The target is a calcineurin-like phosphoesterase domain-containing protein from Actinomycetes, possibly just one domain of it: MLDGPTRLVPVLGNHDVVRGEQDAQTAWLDRALAVPDPPGAWTIVAMHHPAFSAGAHGTDADVLDLRARWAPIFARHRVPLVLAGQVHDHQRSRPQDGVTYVVSGAAAKLRPTESQPFTAVSTSTRHFLDLAVHPDRLELRAVDQDGRLVDTVTRTRPR

The starting binder is a nanobody: EVQLQASGGGLVQAGGSLRLSCAASRSIDSFSIWGWYRQAPGKQRELVASIFGENITIYPDSVKGRFAISRDNAENTVYLQMNSLKPEDTAVYYCNTLSSGGGQFWGQGTQVTVSS

This is the structural model for those sequences.
């Protein structure tokens, strides 16, 4: 009798702190992700600013520095999914060392979206993002205001 | 320090609905994660809904399609709409926030009892 409730362990990363604290943030994130998951749990990272974005700010020096520092940590700990909510569109990366990055933000005003070599999906549509957590998989859906599916991705547990 | 006050629990028959509220004592960073958790006697506390930002929601399979989380930033309040309630939803329900920087704050629980 193994199938207790599936658990979600959100880990909130914050890179908006004063510049002198970035090393402490990185060390904290690495320690938090090193804690073994309980059986059946999924660890998902939530971030304020995206590490991978095709939008206007996706090549800002701060974003590229964050990517260089944190993406290897996510890959080392085999994080399946990293969510960021700042950008006013929906974007999903191709897997980056086994990690899928998704940007989905409040849609008060839509902005044009772009594509980069890492981009799998990019759309400028009012939507919400719905994550269903199952014992064997994560199912992420982006749904527009008419209830139509505009993106979907499934992550299974790594072997 | 933020204080959270959860309310709206009660006794309801199976198939019924309840709406829980969790009010914060002050404005919460708009980038914080709000969550609803529940704990039945003898069991571990489990997540039942979470909202990150304004449009990212997370649900375990056990409540998907029946429960809906929403937030009202003007009122510093998060809601849990619970529909099609089942006896196995009986638990004490707690809300929390996870702030940027890792701080976590919990509210007092509110009892939900679903009778058959």
């Amino acid at each position: 009798m193994l199938d207790g409730p599936t658990r979600l362990v959100p880990v909130l990363g914050n890179h908006d702190v004063v510049r002198g604290e970035q090393d402490a943030q990185t060390a904290w994130l690495d320690r938090a992700l090193a804690v073994p998951d309980p059986p059946g749990a999924w660890t998902i990272v939530a971030m304020h600013h995206p590490a991978f974005s095709a939008g206007a700010h996706g090549t800002d020096a701060d974003v590229l520095d964050l990517r260089a520092r944190w993406a290897p940590i996510f890959a080392r700990h085999r994080v399946p999914l990293v969510l960021a909510g700042q950008v006013h569109d929906h974007q999903r990366s191709r897997p980056q060392d086994g990690v899928t990055y998704v940007v989905s933000g409040a849609a008060a005003k839509l902005r044009p979206t772009e594509s980069q070599p890492f981009t799998a999906v990019s759309t400028s549509t009012r939507h919400f993002l719905d994550l269903a957590v199952h014992p064997d998989r994560l199912e992420l859906r982006a749904v527009d205001q008419d209830g139509r599916l505009v993106d979907t991705v499934t992550r299974t547990r790594p072997r | 320090e933020v204080q959270l006050q959860a309310s709206g629990g009660g006794l309801v028959q199976a198939g019924g609905s309840l709406r829980l509220s969790c009010a914060a004592s002050r404005s919460i960073d708009s980038f914080s994660i709000w969550g609803w958790y529940r704990q039945a006697p003898g069991k571990q506390r489990e997540l039942v809904a979470s909202i990150f930002g304004e449009n990212i929601t997370i649900y375990p399979d056990s409540v998907k399609g029946r429960f809906a989380i929403s937030r009202d930033n003007a009122e510093n309040t998060v809601y849990l709409q619970m529909n099609s309630l089942k006896p196995e939803d009986t638990a004490v329900y707690y809300c929390n926030t996870l702030s940027s920087g890792g701080g976590q704050f919990w509210g007092q629980g509110t009892q939900v009892t679903v009778s058959s």

The site centres on a target strand, Leu129 to Val133, which pairs through backbone hydrogen bonds with the binder's CDR2 and adjoining framework. Nearby, binder Phe52 and Phe31 cover a patch around target Ala46, His48 and Ala84. Numbering is sequential along each chain and follows no antibody scheme.

All structures and changes in binding are computed, and none has been checked by experiment. Each binder mutant is built on and compared with the reference, the best design so far.

Binder Phe31, in CDR1, rests against target His48 and Gly85. How does F31H affect the bound state?

It is predicted to be greatly destabilised, and no reliable pose emerges. Histidine keeps a flat ring but is smaller and more polar, which suggests that this spot needs hydrophobic bulk.

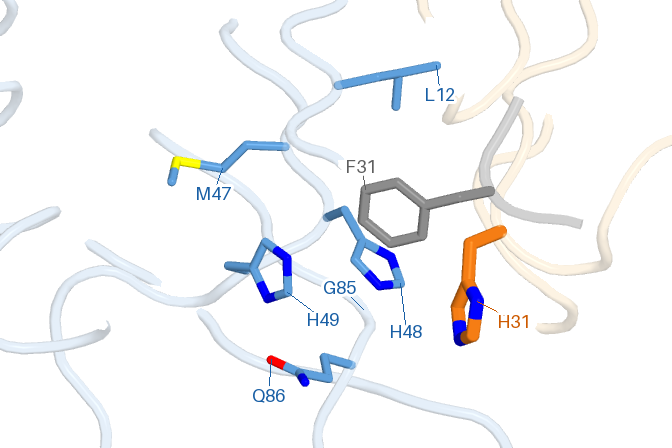
F31H beside target His48 and Gly85, with the old side chain gray, the new one orange and target residues blue. In every panel, a dashed line is a polar contact in that particular model; the text follows the consensus of the predictions, so the two can differ.

In the binder's CDR2, Glu54 grazes target Ala106, Ile56 lies against target Ser104 and Leu129, and Tyr59 pairs with the backbone of target Leu131 and Val133. Is E54G/I56Y/Y59H expected to enhance or reduce affinity?

It is expected to reduce it sharply, leaving no dependable model of the complex. Tyrosine may be too large for position 56, though the three mutations cannot be separated.

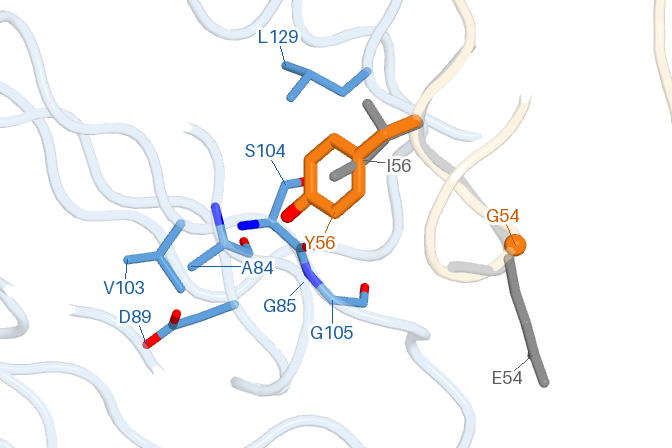
I56Y and E54G, laid onto the earlier pose, near target Ser104 and Leu129.

Binder Phe31 meets target His48 and Gly85, while binder Ile58 sits against target Leu8 and Leu131. Does F31L/I58V make a better or a worse binder?

A far worse one is predicted, with no convincing placement on the target. Both side chains stay hydrophobic but shrink, so size and shape probably matter at one or both positions.

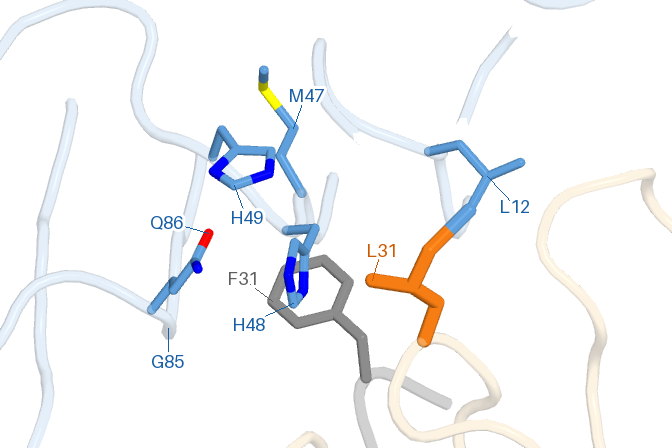
F31L near target Leu12, His48 and Gly85.

Binder Glu54, Leu98 and Ser100 only brush target Ala106, Pro10 and Leu12, respectively. What does E54D/L98V/S100D do to binding?

It greatly weakens predicted binding, and the pose becomes uncertain. Such light contacts do not readily explain the loss, although placing a charged aspartate beside target Leu12 could be costly.

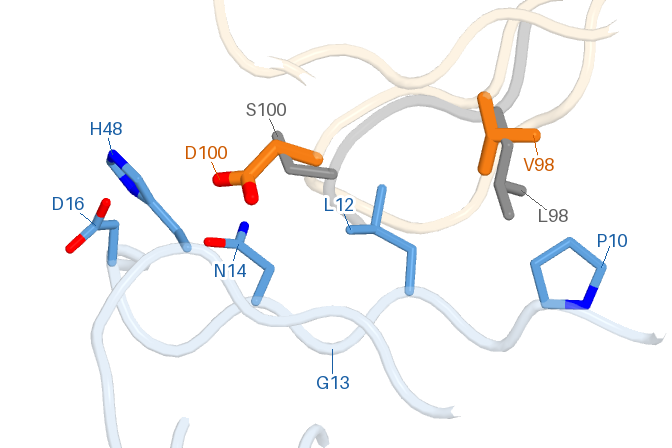
L98V and S100D, laid onto the earlier pose, near target Pro10, Leu12 and Asp16.

Binder Ser100, in CDR3, hardly reaches target Leu12. Does S100F reduce affinity?

No, predicted affinity increases, and this mutant becomes the reference. Phe100 contacts target Val11, Leu12, Met47 and His48. The ring probably buries a largely nonpolar surface that serine is too small and polar to cover.

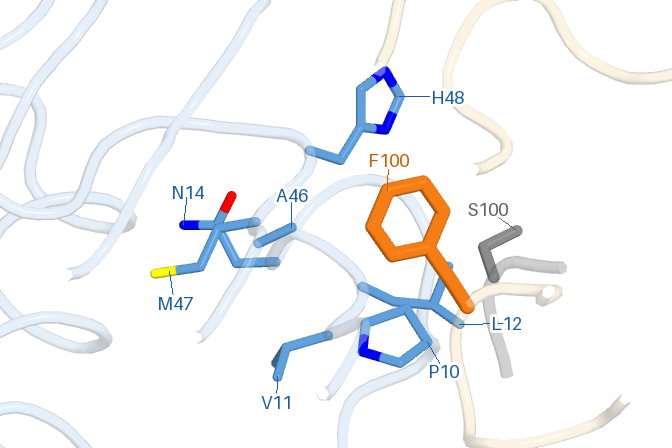
S100F among target Val11, Leu12, Met47 and His48.

Binder Ser99 has no lasting contact, and binder Gly101 just skims target Leu12. How would you characterise the impact of S99G/G101M on the bound state?

Its computed stability is essentially unaltered, so the reference stays. Met101 reaches Gln25 and Trp28 on a target helix, but binder Phe100 loses target Met47 and His48. The gain and the loss may cancel.

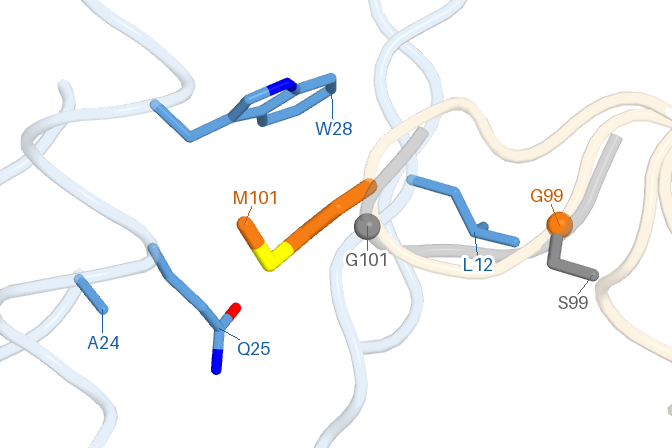
G101M and S99G with target Leu12, Gln25 and Trp28.

Binder Ser99 lacks a steady partner, whereas binder Phe100 covers target Val11, Leu12, Met47 and His48. Is S99N/F100V expected to enhance or reduce affinity?

It is expected to reduce it. Asn99 only grazes target Pro10, and Val100 keeps just target Leu12. Valine is hydrophobic but seems too short to span the patch under the ring.

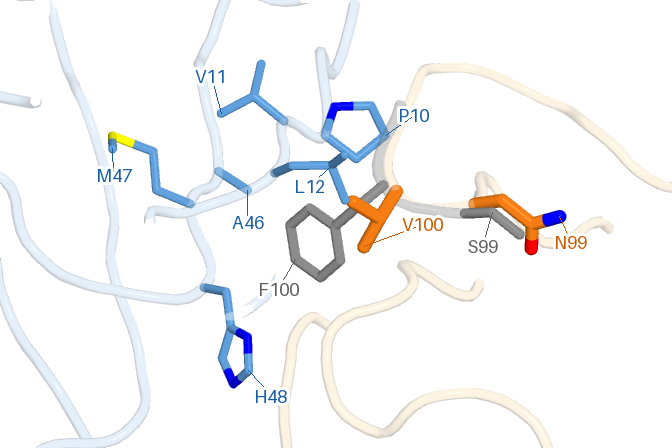
F100V and S99N near target Pro10, Leu12 and Met47.

In the reference, binder Phe52 sits on target Ala46, Leu83 and Ala84, while binder Ser99 and Gly101 touch little or nothing. Would F52P/S99G/G101M give a better or a worse binder?

The prediction is a much worse binder, without a trustworthy pose. Since S99G/G101M is roughly neutral, suspicion falls on the proline.

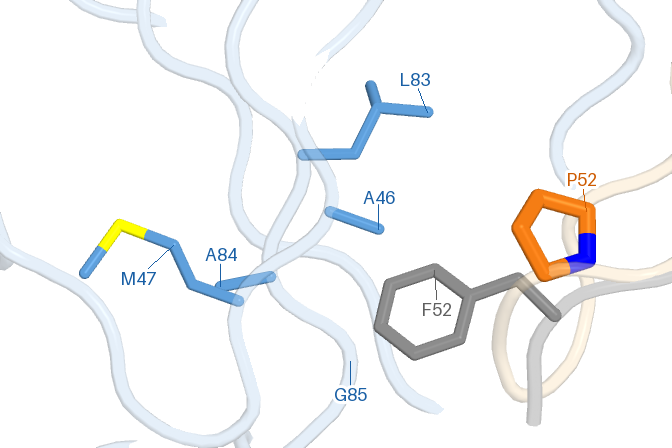
F52P from the triple mutant, laid onto the earlier pose, near target Ala46, Leu83 and Ala84.

What does F52P alone, replacing the ring that meets target Ala46, Leu83 and Ala84, do to binding?

It severely weakens modelled binding, again with no reliable pose. This mutation is therefore enough to do the damage in this reference, probably because it uncovers a hydrophobic patch and nothing else fills the gap.

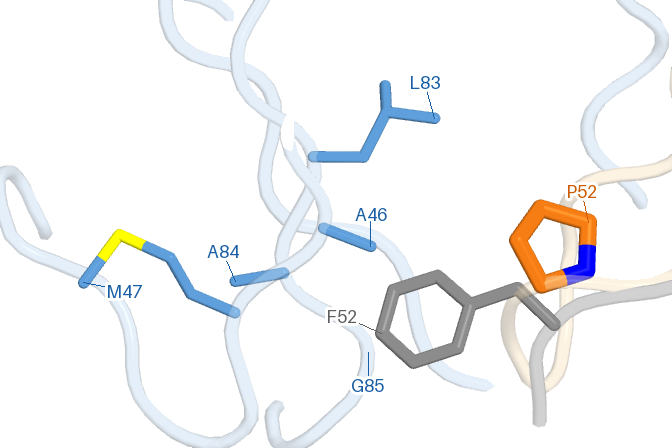
F52P alone, laid onto the earlier pose, near target Ala46, Leu83 and Ala84.

Binder Phe52 covers that same patch. Binder Asn55 hydrogen-bonds to target Ser104 and Leu129 and touches Gly105, Ala106 and Phe128, while binder Tyr59 pairs with target Leu131 and Val133. Does F52I/N55F/Y59V reduce affinity?

No, predicted affinity holds about steady, and the reference is kept. Ile52 contacts target Leu8 and Ala46. Phe55 loses the bond to target Ser104 but still meets Phe128, and the backbone bonds to target Leu129 and Leu131 survive. Hydrophobic cover and partial strand pairing apparently suffice.

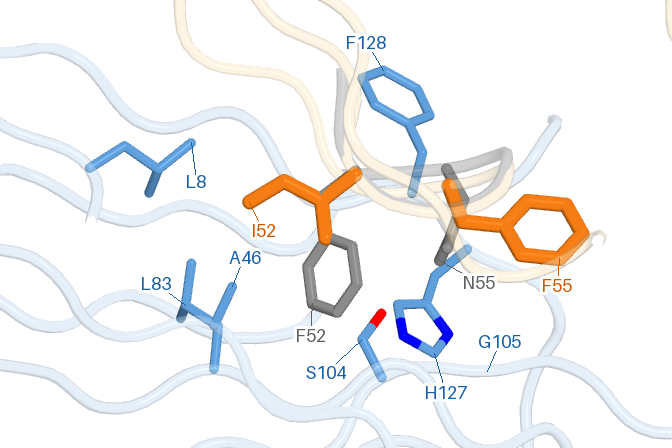
N55F and F52I with target Leu8, Ala46, Ser104 and Phe128.

Binder Phe100 lies across target Val11, Leu12, Met47 and His48. What is the impact of F100N on the bound state?

It is predicted to be strongly destabilised, and the binder cannot be placed with confidence. Asparagine, serine and the valine-containing mutant all trail phenylalanine, pointing to a preference for a large nonpolar side chain.

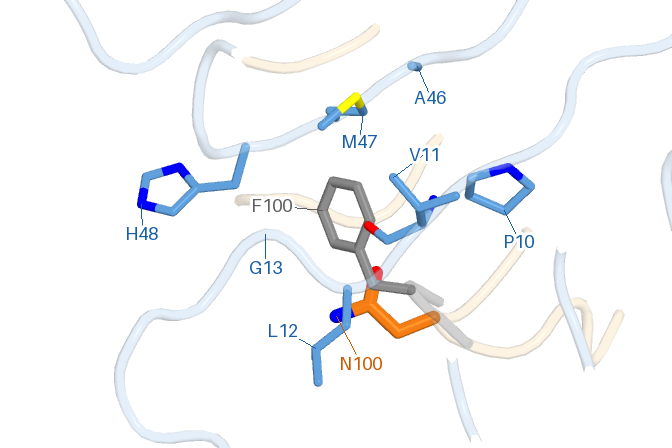
F100N among target Val11, Leu12, Met47 and His48.

Binder Phe31 now touches target His48 and Gln86, binder Ile56 meets target Ser104 and Leu129, and binder Tyr59 pairs with the target strand. Should F31S/I56E/Y59M enhance or reduce affinity?

A steep reduction is expected, with no credible pose. Losing the ring at 31 and putting a charge beside target Leu129 are both plausible causes.

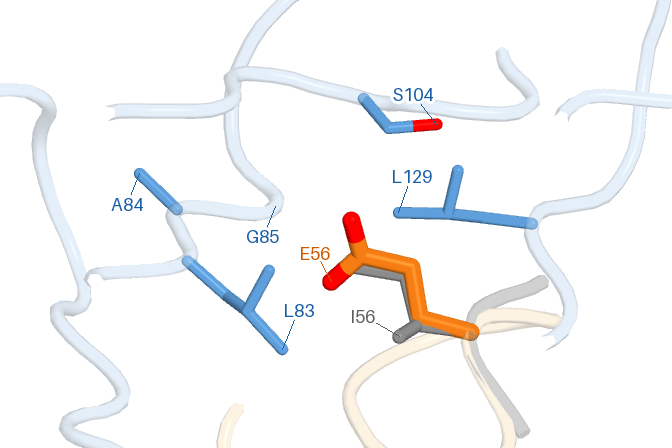
I56E, laid onto the earlier pose, near target Leu83, Ser104 and Leu129.

Binder Ile33, in CDR1, leans on target Pro10, and binder Gly102, in CDR3, has no stable contact. Does I33W/G102R turn this into a better or a worse binder?

It is predicted to be far worse, and its position on the target is unresolved. Tryptophan may crowd the space around target Pro10, but the arginine could also contribute.

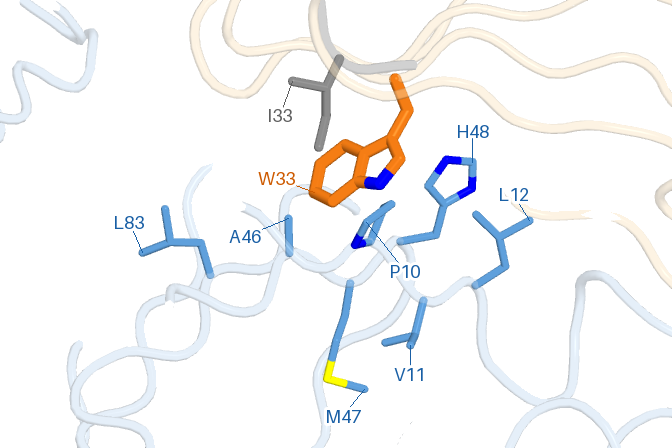
I33W near target Pro10, Leu12 and Ala46.

Binder Asn55 bonds to target Ser104 and Leu129, binder Leu98 rests on target Pro10, and binder Phe100 covers the target's Leu12 patch. What does N55D/L98Y/F100M do to binding?

It weakens computed binding drastically, leaving no dependable contacts to inspect. A new charge at 55, extra bulk at 98 or the missing ring at 100 could each be responsible.

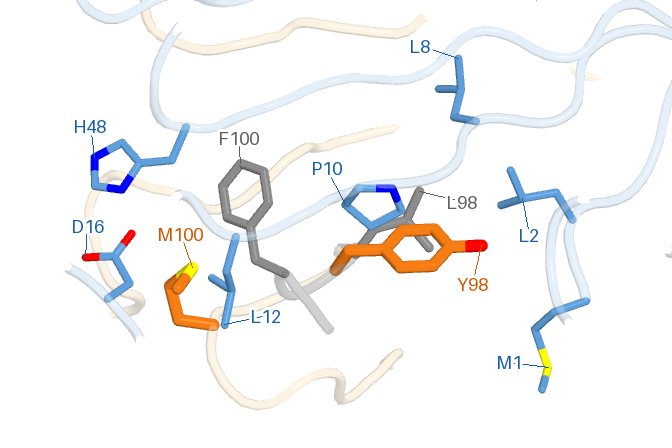
F100M and L98Y, laid onto the earlier pose, near target Pro10, Leu12 and His48.

Binder Phe52 contacts target Ala46, Leu83 and Ala84, while binder Gly53 and Ser99 have no steady partners. Does F52P/G53F/S99G reduce affinity?

No, predicted affinity rises, and all three mutations enter the reference. Pro52 scarcely reaches target Ala46, but Phe53 takes over target Ala46, Leu83 and Ala84 and adds Gly85. The neighbouring ring probably fills the gap left by F52P, and proline may help shape the loop, although no mutant isolates these roles. A mutation that is harmful alone can thus belong to a favorable combination.

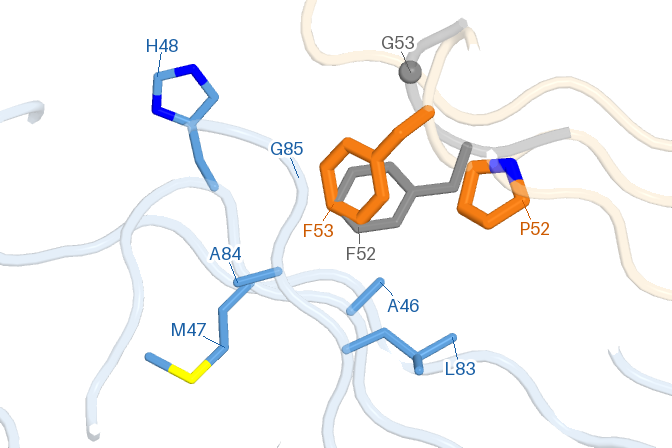
F52P and G53F with target Ala46, Leu83, Ala84 and Gly85.

Binder Glu54 makes only glancing contact with target Ala106. How does E54V affect the bound state?

Its predicted stability is about the same, and the mutation is not kept. Val54 touches target Ala106 just as lightly, though binder Thr57 regains a hydrogen bond to the backbone of target Leu129. The side chain at 54 seems to contribute little.

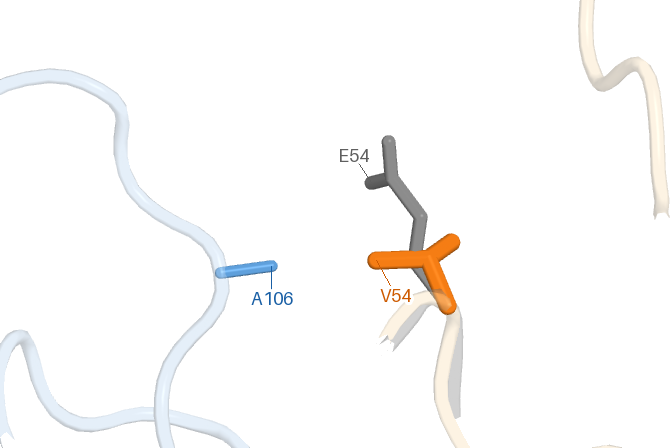
E54V beside target Ala106.

Binder Pro52 and Gly101 brush target Ala46 and Trp28, respectively, and binder Leu98 presses on target Pro10. Is P52I/L98N/G101Y expected to enhance or reduce affinity?

It is expected to reduce it. Ile52 settles against target Ala46, and Tyr101 meets target Gln25 and Trp28, with a backbone hydrogen bond to the latter. However, Asn98 hardly reaches target Pro10, binder Phe31 loses target His48, and binder Asn55 loses a bond to target Gly105. These losses, or the removal of proline's rigidity, may outweigh the gains.

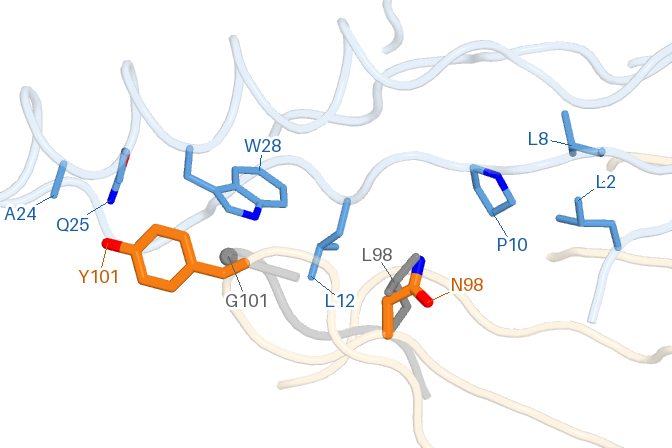
G101Y and L98N with target Pro10, Gln25 and Trp28.

With binder Leu98 on target Pro10 and binder Gly101 just reaching target Trp28, does L98M/G101M make a better or a worse binder?

A better one is predicted, and it becomes the reference. Met98 holds on to target Pro10. Met101 lies along target Ala24, Gln25 and Trp28, and its backbone hydrogen-bonds to that tryptophan. Flexible nonpolar chains plausibly add the helix contact while preserving the rest. Neither mutation can be credited alone, especially as G101M brings no net gain alongside S99G in an earlier reference.

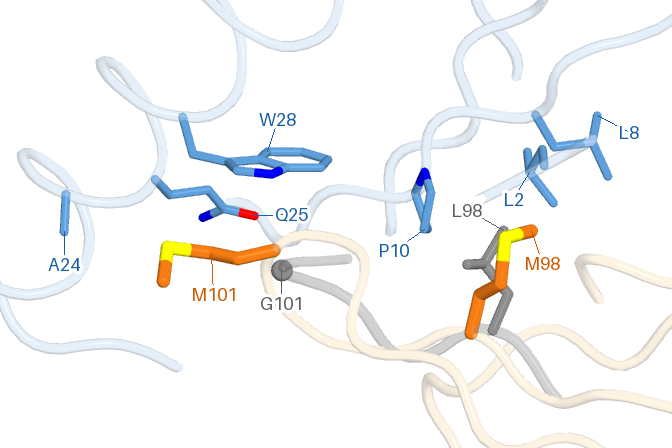
G101M and L98M with target Pro10, Ala24, Gln25 and Trp28.

The best design overall carries F52P/G53F/L98M/S99G/S100F/G101M and is predicted to bind far better than the start, in a confidently modelled complex: EVQLQASGGGLVQAGGSLRLSCAASRSIDSFSIWGWYRQAPGKQRELVASIPFENITIYPDSVKGRFAISRDNAENTVYLQMNSLKPEDTAVYYCNTMGFMGGQFWGQGTQVTVSS

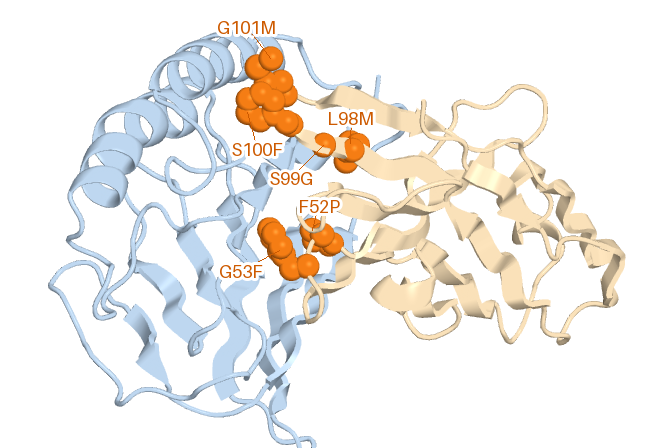
The whole final complex, with the target pale blue, the binder pale orange and side chains that differ from the start as orange spheres.

What, then, does this target want from a binder?

The predictions favor a paired strand flanked by hydrophobic side chains. Binder Asn55, Thr57, Tyr59 and Asp61 supply backbone bonds to target Leu129, Leu131 and Val133. Binder Ile56 and Ile58 cover the adjacent target leucines, and binder Lys64 forms a salt bridge with target Asp130.

They also favor a substantial hydrophobic group over target Ala46 and Ala84, supplied from binder position 52 or 53, and phenylalanines at 31 and 100 near target His48 and Leu12. Medium-sized nonpolar residues at binder positions 33 and 98 suit target Pro10, while methionine at 101, together with Met98, extends the interface to the target helix.

Mutants fare poorly in the predictions when they put smaller or polar residues at 31 or 100, or proline at 52 without a replacement ring. Bulk at 33, bulk or charge at 56 and polarity at 98 also look worth avoiding, though that evidence comes only from combined mutations.